The target is a response regulator receiver domain-containing protein from Desulfoluna: MNNKVVFVDDEKPILDSITRAFRNEPYKIYAFDDPSTALEEIHVIKPAVVISDRMMPAMDGSEFLEKIRIRWPSVVRIMLTGHSDIDATITVINKGHIFRFINKPWSKAELKMSVKNGVDHFNLAMENKQMSQVIKQKNEALLALNNEMEGRLRSCLSDVEETGKQYRELNRRLQETLTAIITDIEQAKGS

The starting binder is an antibody Fv, numbered sequentially along each chain: VH: QVQLVQSGAEVKKPGASVKVSCKASGYNFLYGYFHWVRQAPGQGLEWMGETFPYSGDTTYNEKFKGKATMTRDTSTSTAYMELSSLRSEDTAVYYCTIEVDKDPVMLYWGQGTLVTVSS VL: DIVMTQTPLSLSVTPGQPASISCRSSQSLLNEYGPDYFEWYLQKPGQSPKLLIYKVSNRASGVPDRFSGSGSGTDFTLKISRVEAEDVGVYYCFQGNKYPFTFGQGTKLEIK

Computed backbone of the complex, before any changes:
Amino acid sequence: MNNKVVFVDDEKPILDSITRAFRNEPYKIYAFDDPSTALEEIHVIKPAVVISDRMMPAMDGSEFLEKIRIRWPSVVRIMLTGHSDIDATITVINKGHIFRFINKPWSKAELKMSVKNGVDHFNLAMENKQMSQVIKQKNEALLALNNEMEGRLRSCLSDVEETGKQYRELNRRLQETLTAIITDIEQAKGS
Amino acid sequence: QVQLVQSGAEVKKPGASVKVSCKASGYNFLYGYFHWVRQAPGQGLEWMGETFPYSGDTTYNEKFKGKATMTRDTSTSTAYMELSSLRSEDTAVYYCTIEVDKDPVMLYWGQGTLVTVSS
Amino acid sequence: DIVMTQTPLSLSVTPGQPASISCRSSQSLLNEYGPDYFEWYLQKPGQSPKLLIYKVSNRASGVPDRFSGSGSGTDFTLKISRVEAEDVGVYYCFQGNKYPFTFGQGTKLEIK
């Protein structure tokens, strides 16, 4: 179960407040005030959820989360956004790039529920992927076994057919021998 | 530097209301958690609740739910606590305190506001 | 509600001698996903409380090194290696792990 969550926001006091809000939640929180630093660390952290503020200098949240989508597509992506960007937000959701948007100012309850849903989603998706691979491997093994059994059955049928030919030939020779013996016996009595 | 200045002492009759203010300066008001702590005369400290000014989220100690109402005004950097239906057992010093870093819970404290309820 | 129980409730100490205050919580304060939010506060006579120790063992800024905190789970201890006259007051333990946050009942430290 992956319970690691990354927050990216260029306002350090906001990151501190978020860390505080999660003090009794079952998650490992990693906070970054710079999206470039976060990108360098994500391959080590291997988080379930990344949450990013929209408006950040140099690399905004949209650009940051798109880089996450490309390189770590299984990571759940959540964006914190201002109320005024609702139309752009809907477009990004409809394209499937962002799991969820959270309007600022966020409440503790909303933020906690969004993280829970994201972590649960990540872990279920990974479990489904693993189960699909196991099913695929079992199907390939079953197919290989069926092919082997078909081959063994064909060999067995060929052996039965060959044995049958040998049996009919032996039976033909036996009938010829018996006929010859009977003929000899009948000639000896006519005598 | 961080500073919390509370409103002055109040004398009230039973059944009245009082609103204690706590003006903050020296940090970004939105991002610190405000706590209110009560101390009855000769008694210990009692946590009443907290407010996160950024969102307005408030968590009350259930003991004070319905008695206390905690609010804030972000334009004046001021937290408020209103006590309603005052009784003599509400006589206490009420402290505001803030949590401005992720480590300490209540690092900076106001000077306290004595609320006296007498008939 | 987590009940924080301090012992002793009153302590009279000769200057220069050590002092020790215990605090027991009614529930474990272990936090596998972060630090334990357990603190010690000192309220000197006529003053607001002041933070001494946070996260069990970290001294707040300006707190002398004669103060130390330790413990985990349900049992926590504040030690003063050499009590001085300025240490007089009431000491409170506090937990900020679970709502509602709670204080201990206080330990009054006096000089003999």

The site has two main parts. Target residues Glu11 to Lys28 include a helix and loop presenting Arg20, Arg23 and Asn24, while Lys104 to Lys112 offer nonpolar Pro105 and Trp106 beside positively charged Lys108.

All structures here, and every gain, loss or tie, are computed rather than measured. Each design is made from and compared with the reference, the best design so far.

## Design 1

What does light-chain Y37N do in CDR-L1?

Result: Predicted affinity falls sharply. Light-chain Tyr37 rests against target Arg23, and asparagine may be too short to do the same, though the variant yields no reliable structure to check.

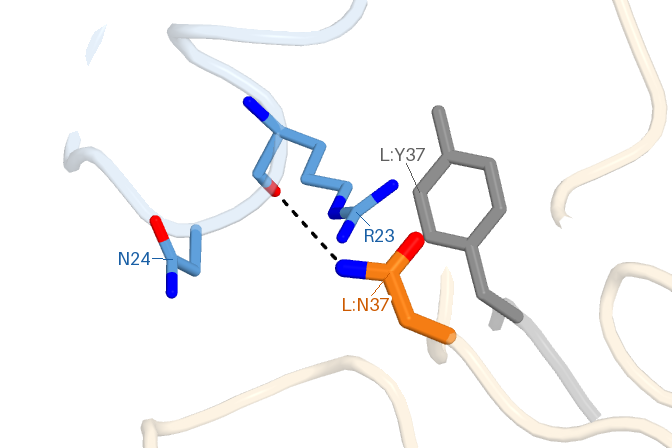
Light-chain Y37N near target Arg23 and Asn24, with the old side chain gray, the new one orange and target residues blue. Throughout, dashed lines are the polar contacts of just the one model drawn; some don't hold up in repeat predictions, and the text doesn't count them.

## Design 2

How does light-chain F101P fare in CDR-L3?

Result: It is expected to hurt badly, and the complex cannot be modelled with confidence. Light-chain Phe101 only grazes target Arg20 and Arg23, so proline may instead disturb the loop's shape or internal packing.

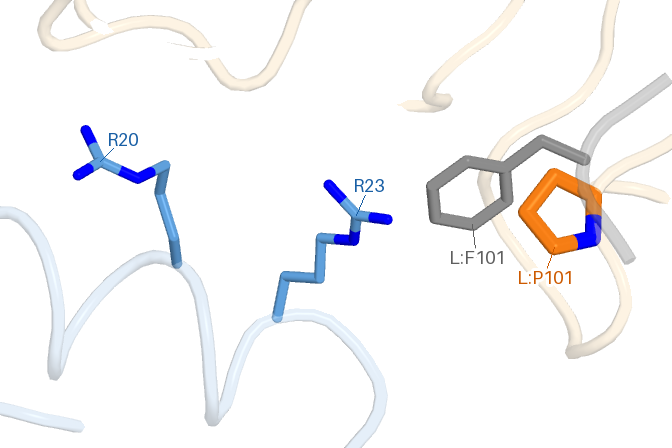
Light-chain F101P with target Arg20 and Arg23.

## Design 3

What happens when heavy-chain G32I, S55A and V100I, one per heavy-chain CDR, join light-chain G34Q in CDR-L1?

Result: Predicted affinity rises, and all four edits enter the reference. Where glycine had no lasting contact, light-chain Gln34 hydrogen-bonds to the backbone of target Phe22, Glu25 and Tyr27 and lies against Arg23, although light-chain Asn31 loses a hydrogen bond. Heavy-chain Ala55 settles against target Pro105 and Ser107, which serine only brushed. Neither isoleucine steadily touches the target. Glutamine's amide suits an exposed backbone, but this design cannot apportion the credit.

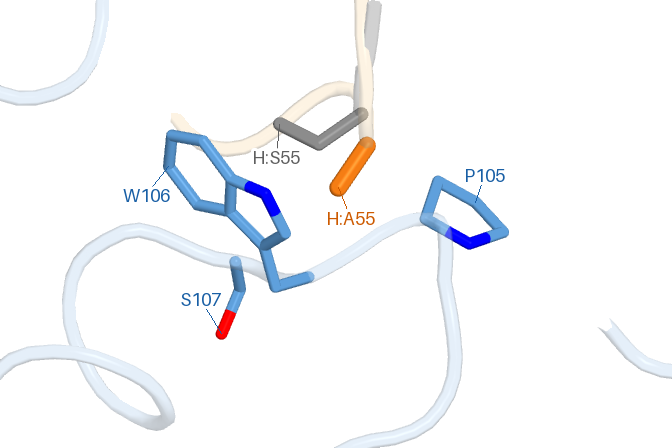
Heavy-chain S55A with target Pro105, Trp106 and Ser107.

## Design 4

What follows from removing a CDR-H3 charge with heavy-chain E99A?

Result: The edit is expected to help and is carried forward. Heavy-chain Glu99 forms salt bridges with target Arg20 and Arg23, whereas alanine scarcely reaches Arg20, so the contacts do not explain the gain. Perhaps burying the carboxylate costs more than its bridges repay.

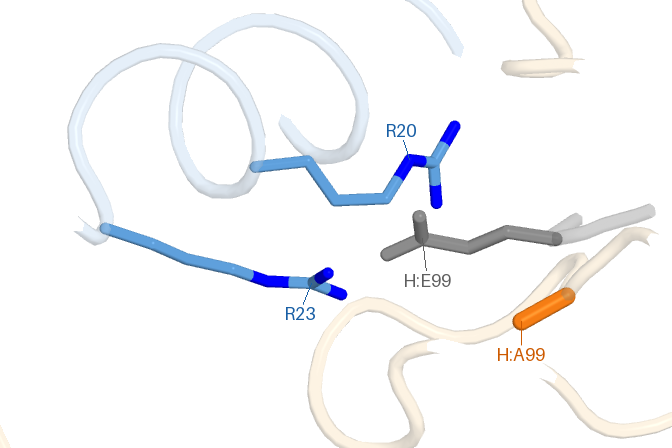
Heavy-chain E99A with target Arg20 and Arg23.

## Design 5

Where do heavy-chain Y54F, D103P and V105T lead, together with light-chain N97G?

Result: Predicted affinity falls steeply, leaving no trustworthy binding arrangement. In the reference, heavy-chain Tyr54 meets target Pro105 and Trp106, and heavy-chain Val105 meets target Arg23; the other two positions make little or no contact. A new proline could reshape CDR-H3, but no single edit can be blamed.

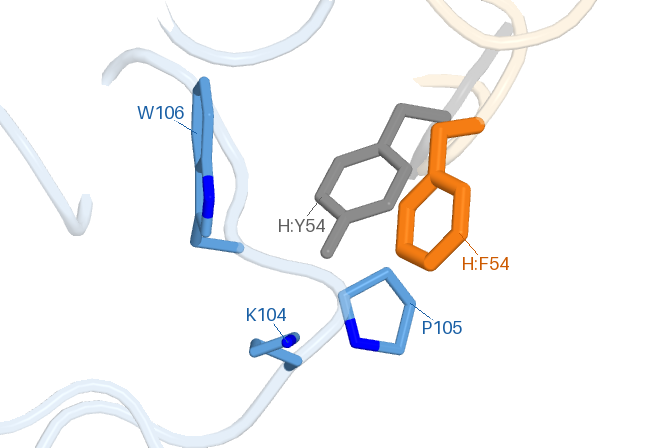
Heavy-chain Y54F laid onto the reference's pose, with target Lys104, Pro105 and Trp106.

## Design 6

What if heavy-chain Y33D swaps a ring for an acid in CDR-H1?

Result: Predicted affinity rises, making this the reference. Tyrosine lies against target Ser17, Arg20, Ala21 and Lys108 and hydrogen-bonds to the Ser17 backbone. Aspartate trades all that for a salt bridge with Lys108. Elsewhere, some hydrogen bonds disappear, while light-chain Gly96 gains one to target Asn24. A well-placed negative charge plausibly suits this basic patch better than the ring.

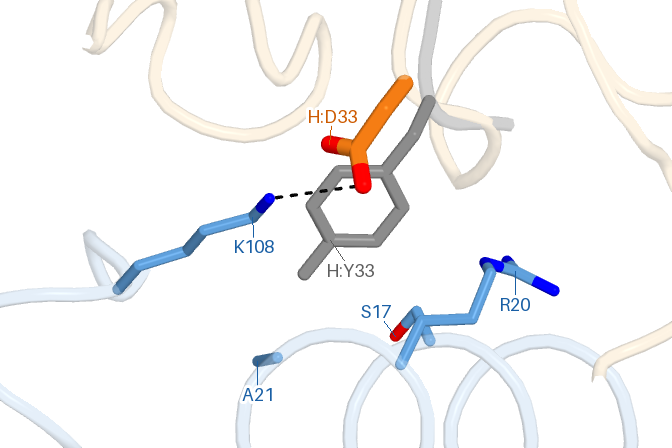
Heavy-chain Y33D with target Ser17, Arg20, Ala21 and Lys108.

## Design 7

How do heavy-chain Y31F and Y54R combine with light-chain Y37E and N97T?

Result: Together they are expected to hurt greatly. Heavy-chain Arg54 in CDR-H2 only skims target Pro105 and Trp106, where tyrosine packed, and neighbouring heavy-chain Ala55 loses Pro105. The other edited positions keep their contacts. Arginine may fit this nonpolar surface poorly, though its effect is not isolated.

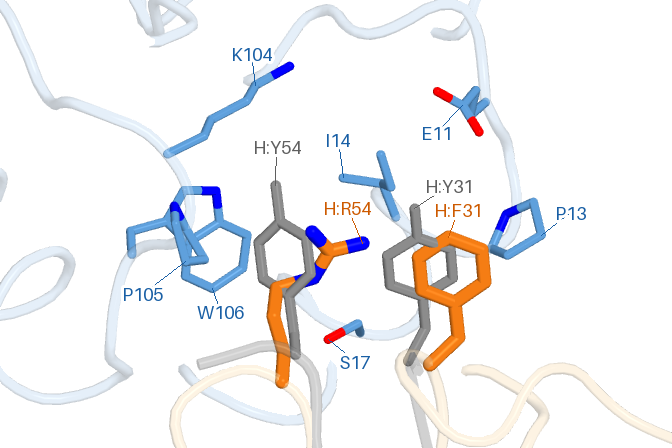
Heavy-chain Y31F and Y54R with target residues including Pro13, Ile14, Pro105 and Trp106.

## Design 8

What about heavy-chain A55W and P104W with light-chain N31Q and Y33L?

Result: Predicted affinity falls a long way, and the binder's placement becomes uncertain. All four original residues touch the target: heavy-chain Ala55 at Pro105 and Ser107, heavy-chain Pro104 at Arg23, light-chain Asn31 at Glu25, and light-chain Tyr33 around Pro26. Two bulky tryptophans might crowd the interface, but that is conjecture.

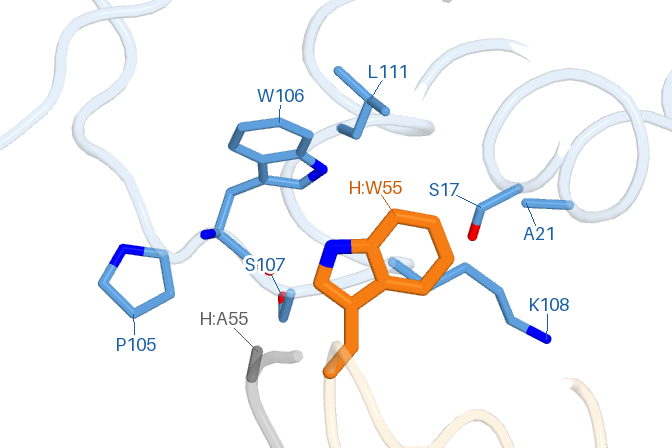
Heavy-chain A55W with target residues including Pro105 through Lys108.

## Design 9

What does light-chain Q34L, exchanging amide for hydrocarbon, change?

Result: Predicted affinity falls. Leucine lies against target Arg23 and Asn24 but cannot make glutamine's hydrogen bonds to the Phe22 and Tyr27 backbone. CDR-H3 also loses backbone bonds to target Arg20 and Arg23. This suggests that the amide matters beyond filling space.

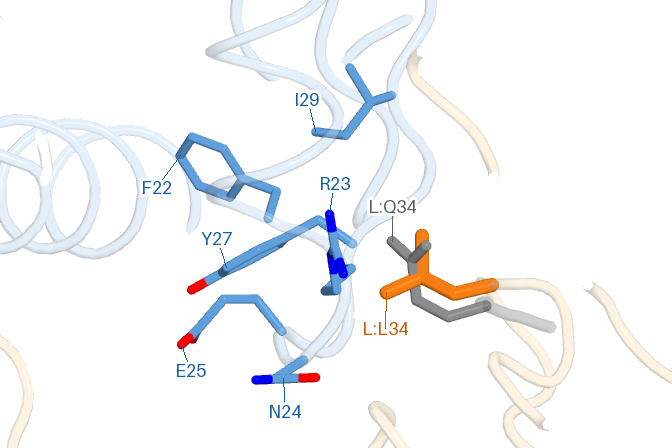
Light-chain Q34L with target residues including Phe22, Arg23, Asn24 and Tyr27.

## Design 10

How does light-chain N97S affect binding in CDR-L3?

Result: Predicted affinity holds about steady, so the reference stays. Both residues hydrogen-bond to target Asn24 through their own backbone, which probably makes this swap easy to accommodate.

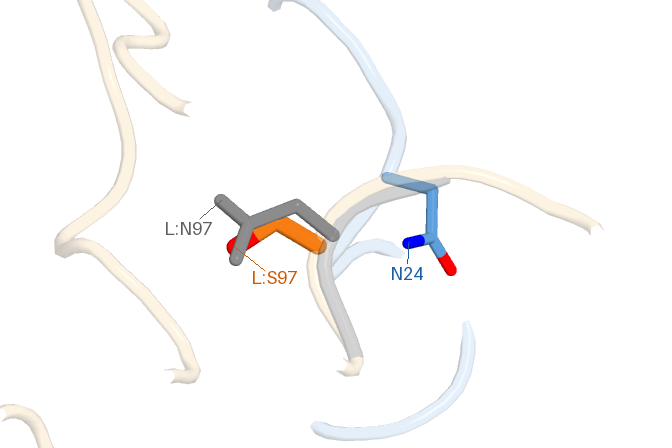
Light-chain N97S with target Asn24.

## Design 11

What comes of heavy-chain I32D plus light-chain Y33R, K98T and F101D?

Result: The set is expected to hurt. New salt bridges join heavy-chain Asp32 to target Arg20 and light-chain Asp101 to target Arg23, while light-chain Thr98 stays peripheral. However, light-chain Arg33 loses tyrosine's contact with target Tyr27, and light-chain Gln34 loses target Phe22 and Arg23. The added charge pairs apparently fail to cover the costs.

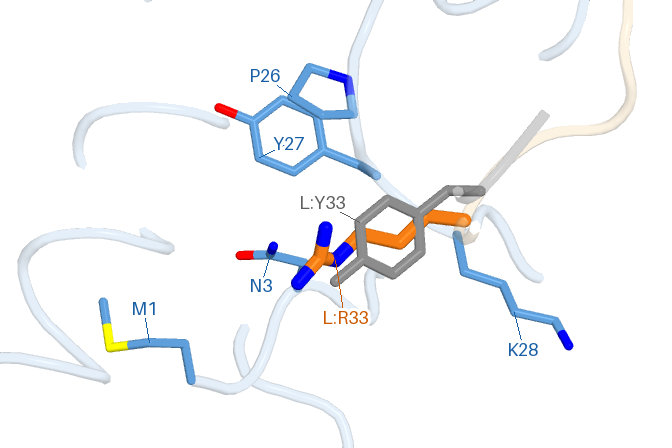
Light-chain Y33R with target residues including Asn3, Pro26, Tyr27 and Lys28.

## Design 12

What if light-chain D36T removes a charge from CDR-L1?

Result: Predicted affinity is essentially unchanged, and the edit is not kept. Neither residue makes lasting contact with the target, which may explain the tie.

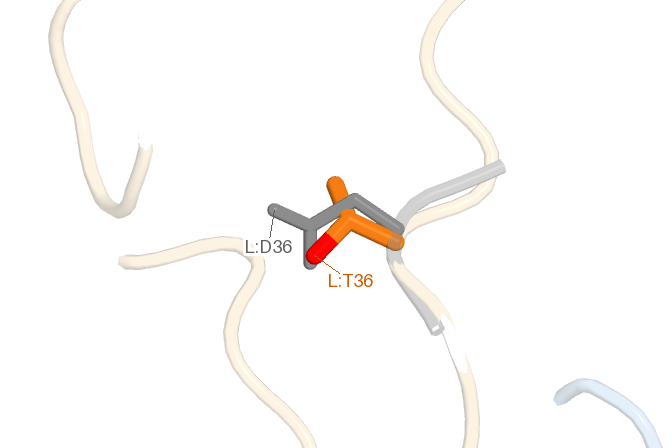
Light-chain D36T, with no target residue close enough to draw.

## Design 13

What does light-chain G96A do in CDR-L3?

Result: It is expected to make little difference, and the reference keeps glycine. The backbone hydrogen bond to target Asn24 survives, suggesting room for a methyl group.

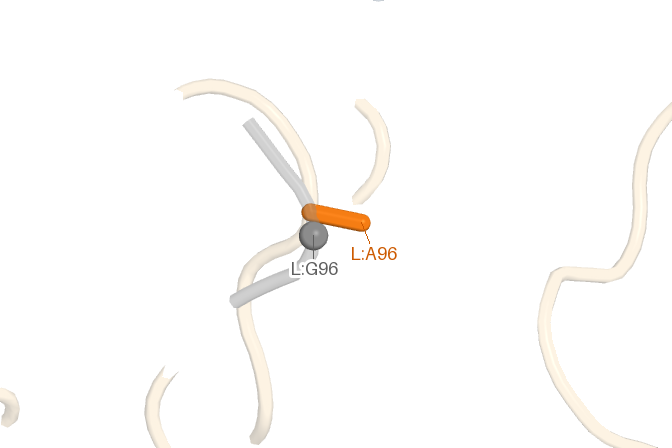
Light-chain G96A, with no target residue near enough to show.

## Design 14

How do heavy-chain D33M and Y54W fare alongside light-chain Y33F and G96D?

Result: Predicted affinity falls sharply. Heavy-chain Met33 touches target Arg20 but gives up the Lys108 salt bridge. Light-chain Phe33 loses target Lys28, and light-chain Asp96 loses the bond to target Asn24. Heavy-chain Trp54 adds packing against target Lys104 and a hydrogen bond to the Trp106 backbone. The losses seem to dominate, though their shares are unknown.

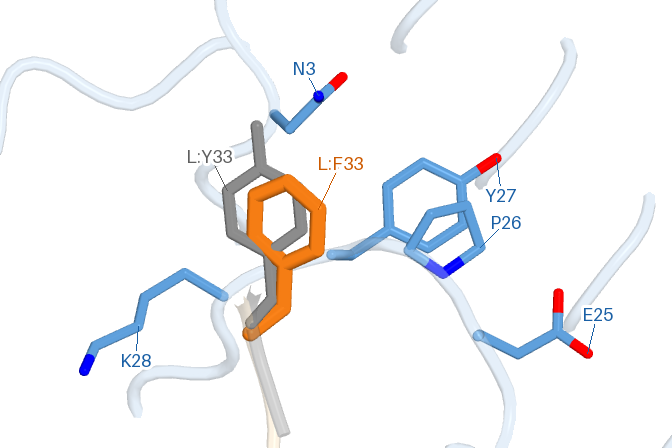
Light-chain Y33F with target Asn3 and Glu25 through Lys28.

## Design 15

What happens when heavy-chain D101Q removes a CDR-H3 acid?

Result: Predicted affinity stays about level, and the reference stands. Both residues only graze target Arg20, so this charge probably contributes little.

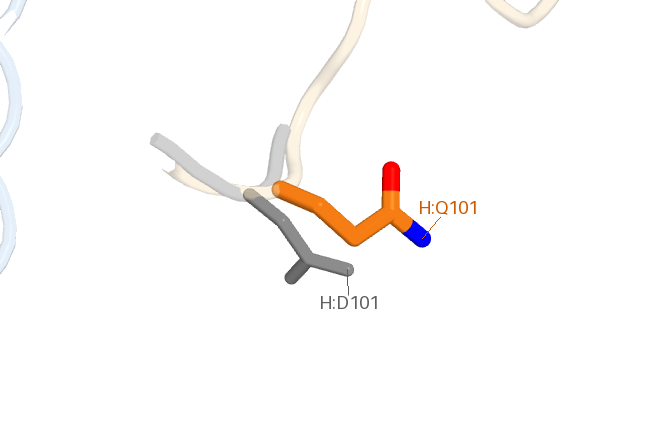
Heavy-chain D101Q, with no target residue close enough to draw.

## Design 16

What is the effect of heavy-chain F52L in CDR-H2?

Result: The edit is expected to hurt. Phenylalanine spans target Ser17, Trp106 and Lys108, whereas leucine reaches only Lys108. Heavy-chain Asp33 also switches its salt bridge from target Lys108 to Arg20. The broad ring likely helps by engaging both parts of the site.

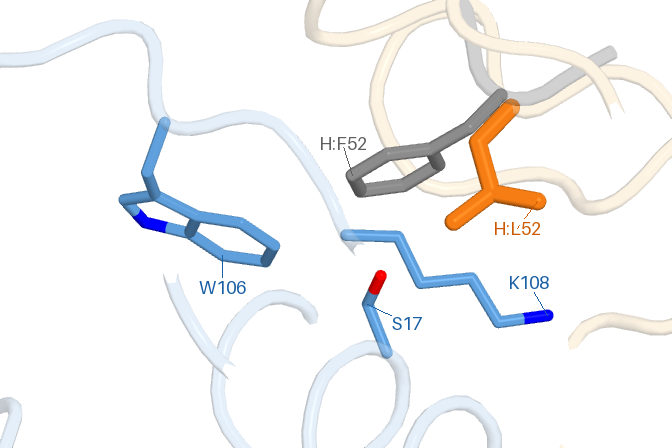
Heavy-chain F52L with target Ser17, Trp106 and Lys108.

## What the predictions favor

Design 6 is the best overall, with a confidently modelled interface and predicted affinity far above the start. It carries heavy-chain G32I, Y33D, S55A, E99A and V100I, and light-chain G34Q: VH: QVQLVQSGAEVKKPGASVKVSCKASGYNFLYIDFHWVRQAPGQGLEWMGETFPYAGDTTYNEKFKGKATMTRDTSTSTAYMELSSLRSEDTAVYYCTIAIDKDPVMLYWGQGTLVTVSS VL: DIVMTQTPLSLSVTPGQPASISCRSSQSLLNEYQPDYFEWYLQKPGQSPKLLIYKVSNRASGVPDRFSGSGSGTDFTLKISRVEAEDVGVYYCFQGNKYPFTFGQGTKLEIK

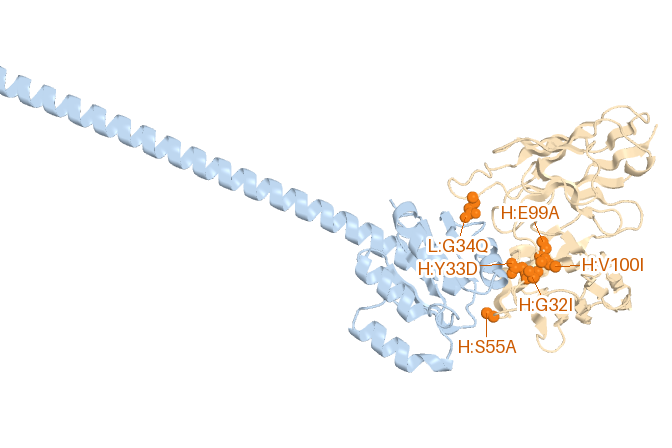
The final complex, with the target pale blue, the binder pale orange and side chains that differ from the start as orange spheres.

On the heavy chain, the predictions favor an acid at position 33, joining Glu50 against target Lys108, and an aromatic ring at 52 against target Trp106. Heavy-chain Tyr54 and small Ala55 cover target Pro105, and heavy-chain Tyr31 covers target Pro13 and Ile14, although these three are edited only in groups.

On the light chain, they favor glutamine at 34 to hydrogen-bond with the target's backbone, and tyrosine at 37 against target Arg23. Light-chain Tyr33 covers the surface around target Pro26, while light-chain positions 96 and 97 use their backbones and tolerate alanine and serine, respectively.

The predictions argue against proline at light-chain 101, asparagine at light-chain 37, and leucine at light-chain 34 or heavy-chain 52. They also caution against placing acids wherever this basic site offers a partner: aspartate is expected to help at heavy-chain 33, yet alanine is preferred to a salt-bridging glutamate at heavy-chain 99.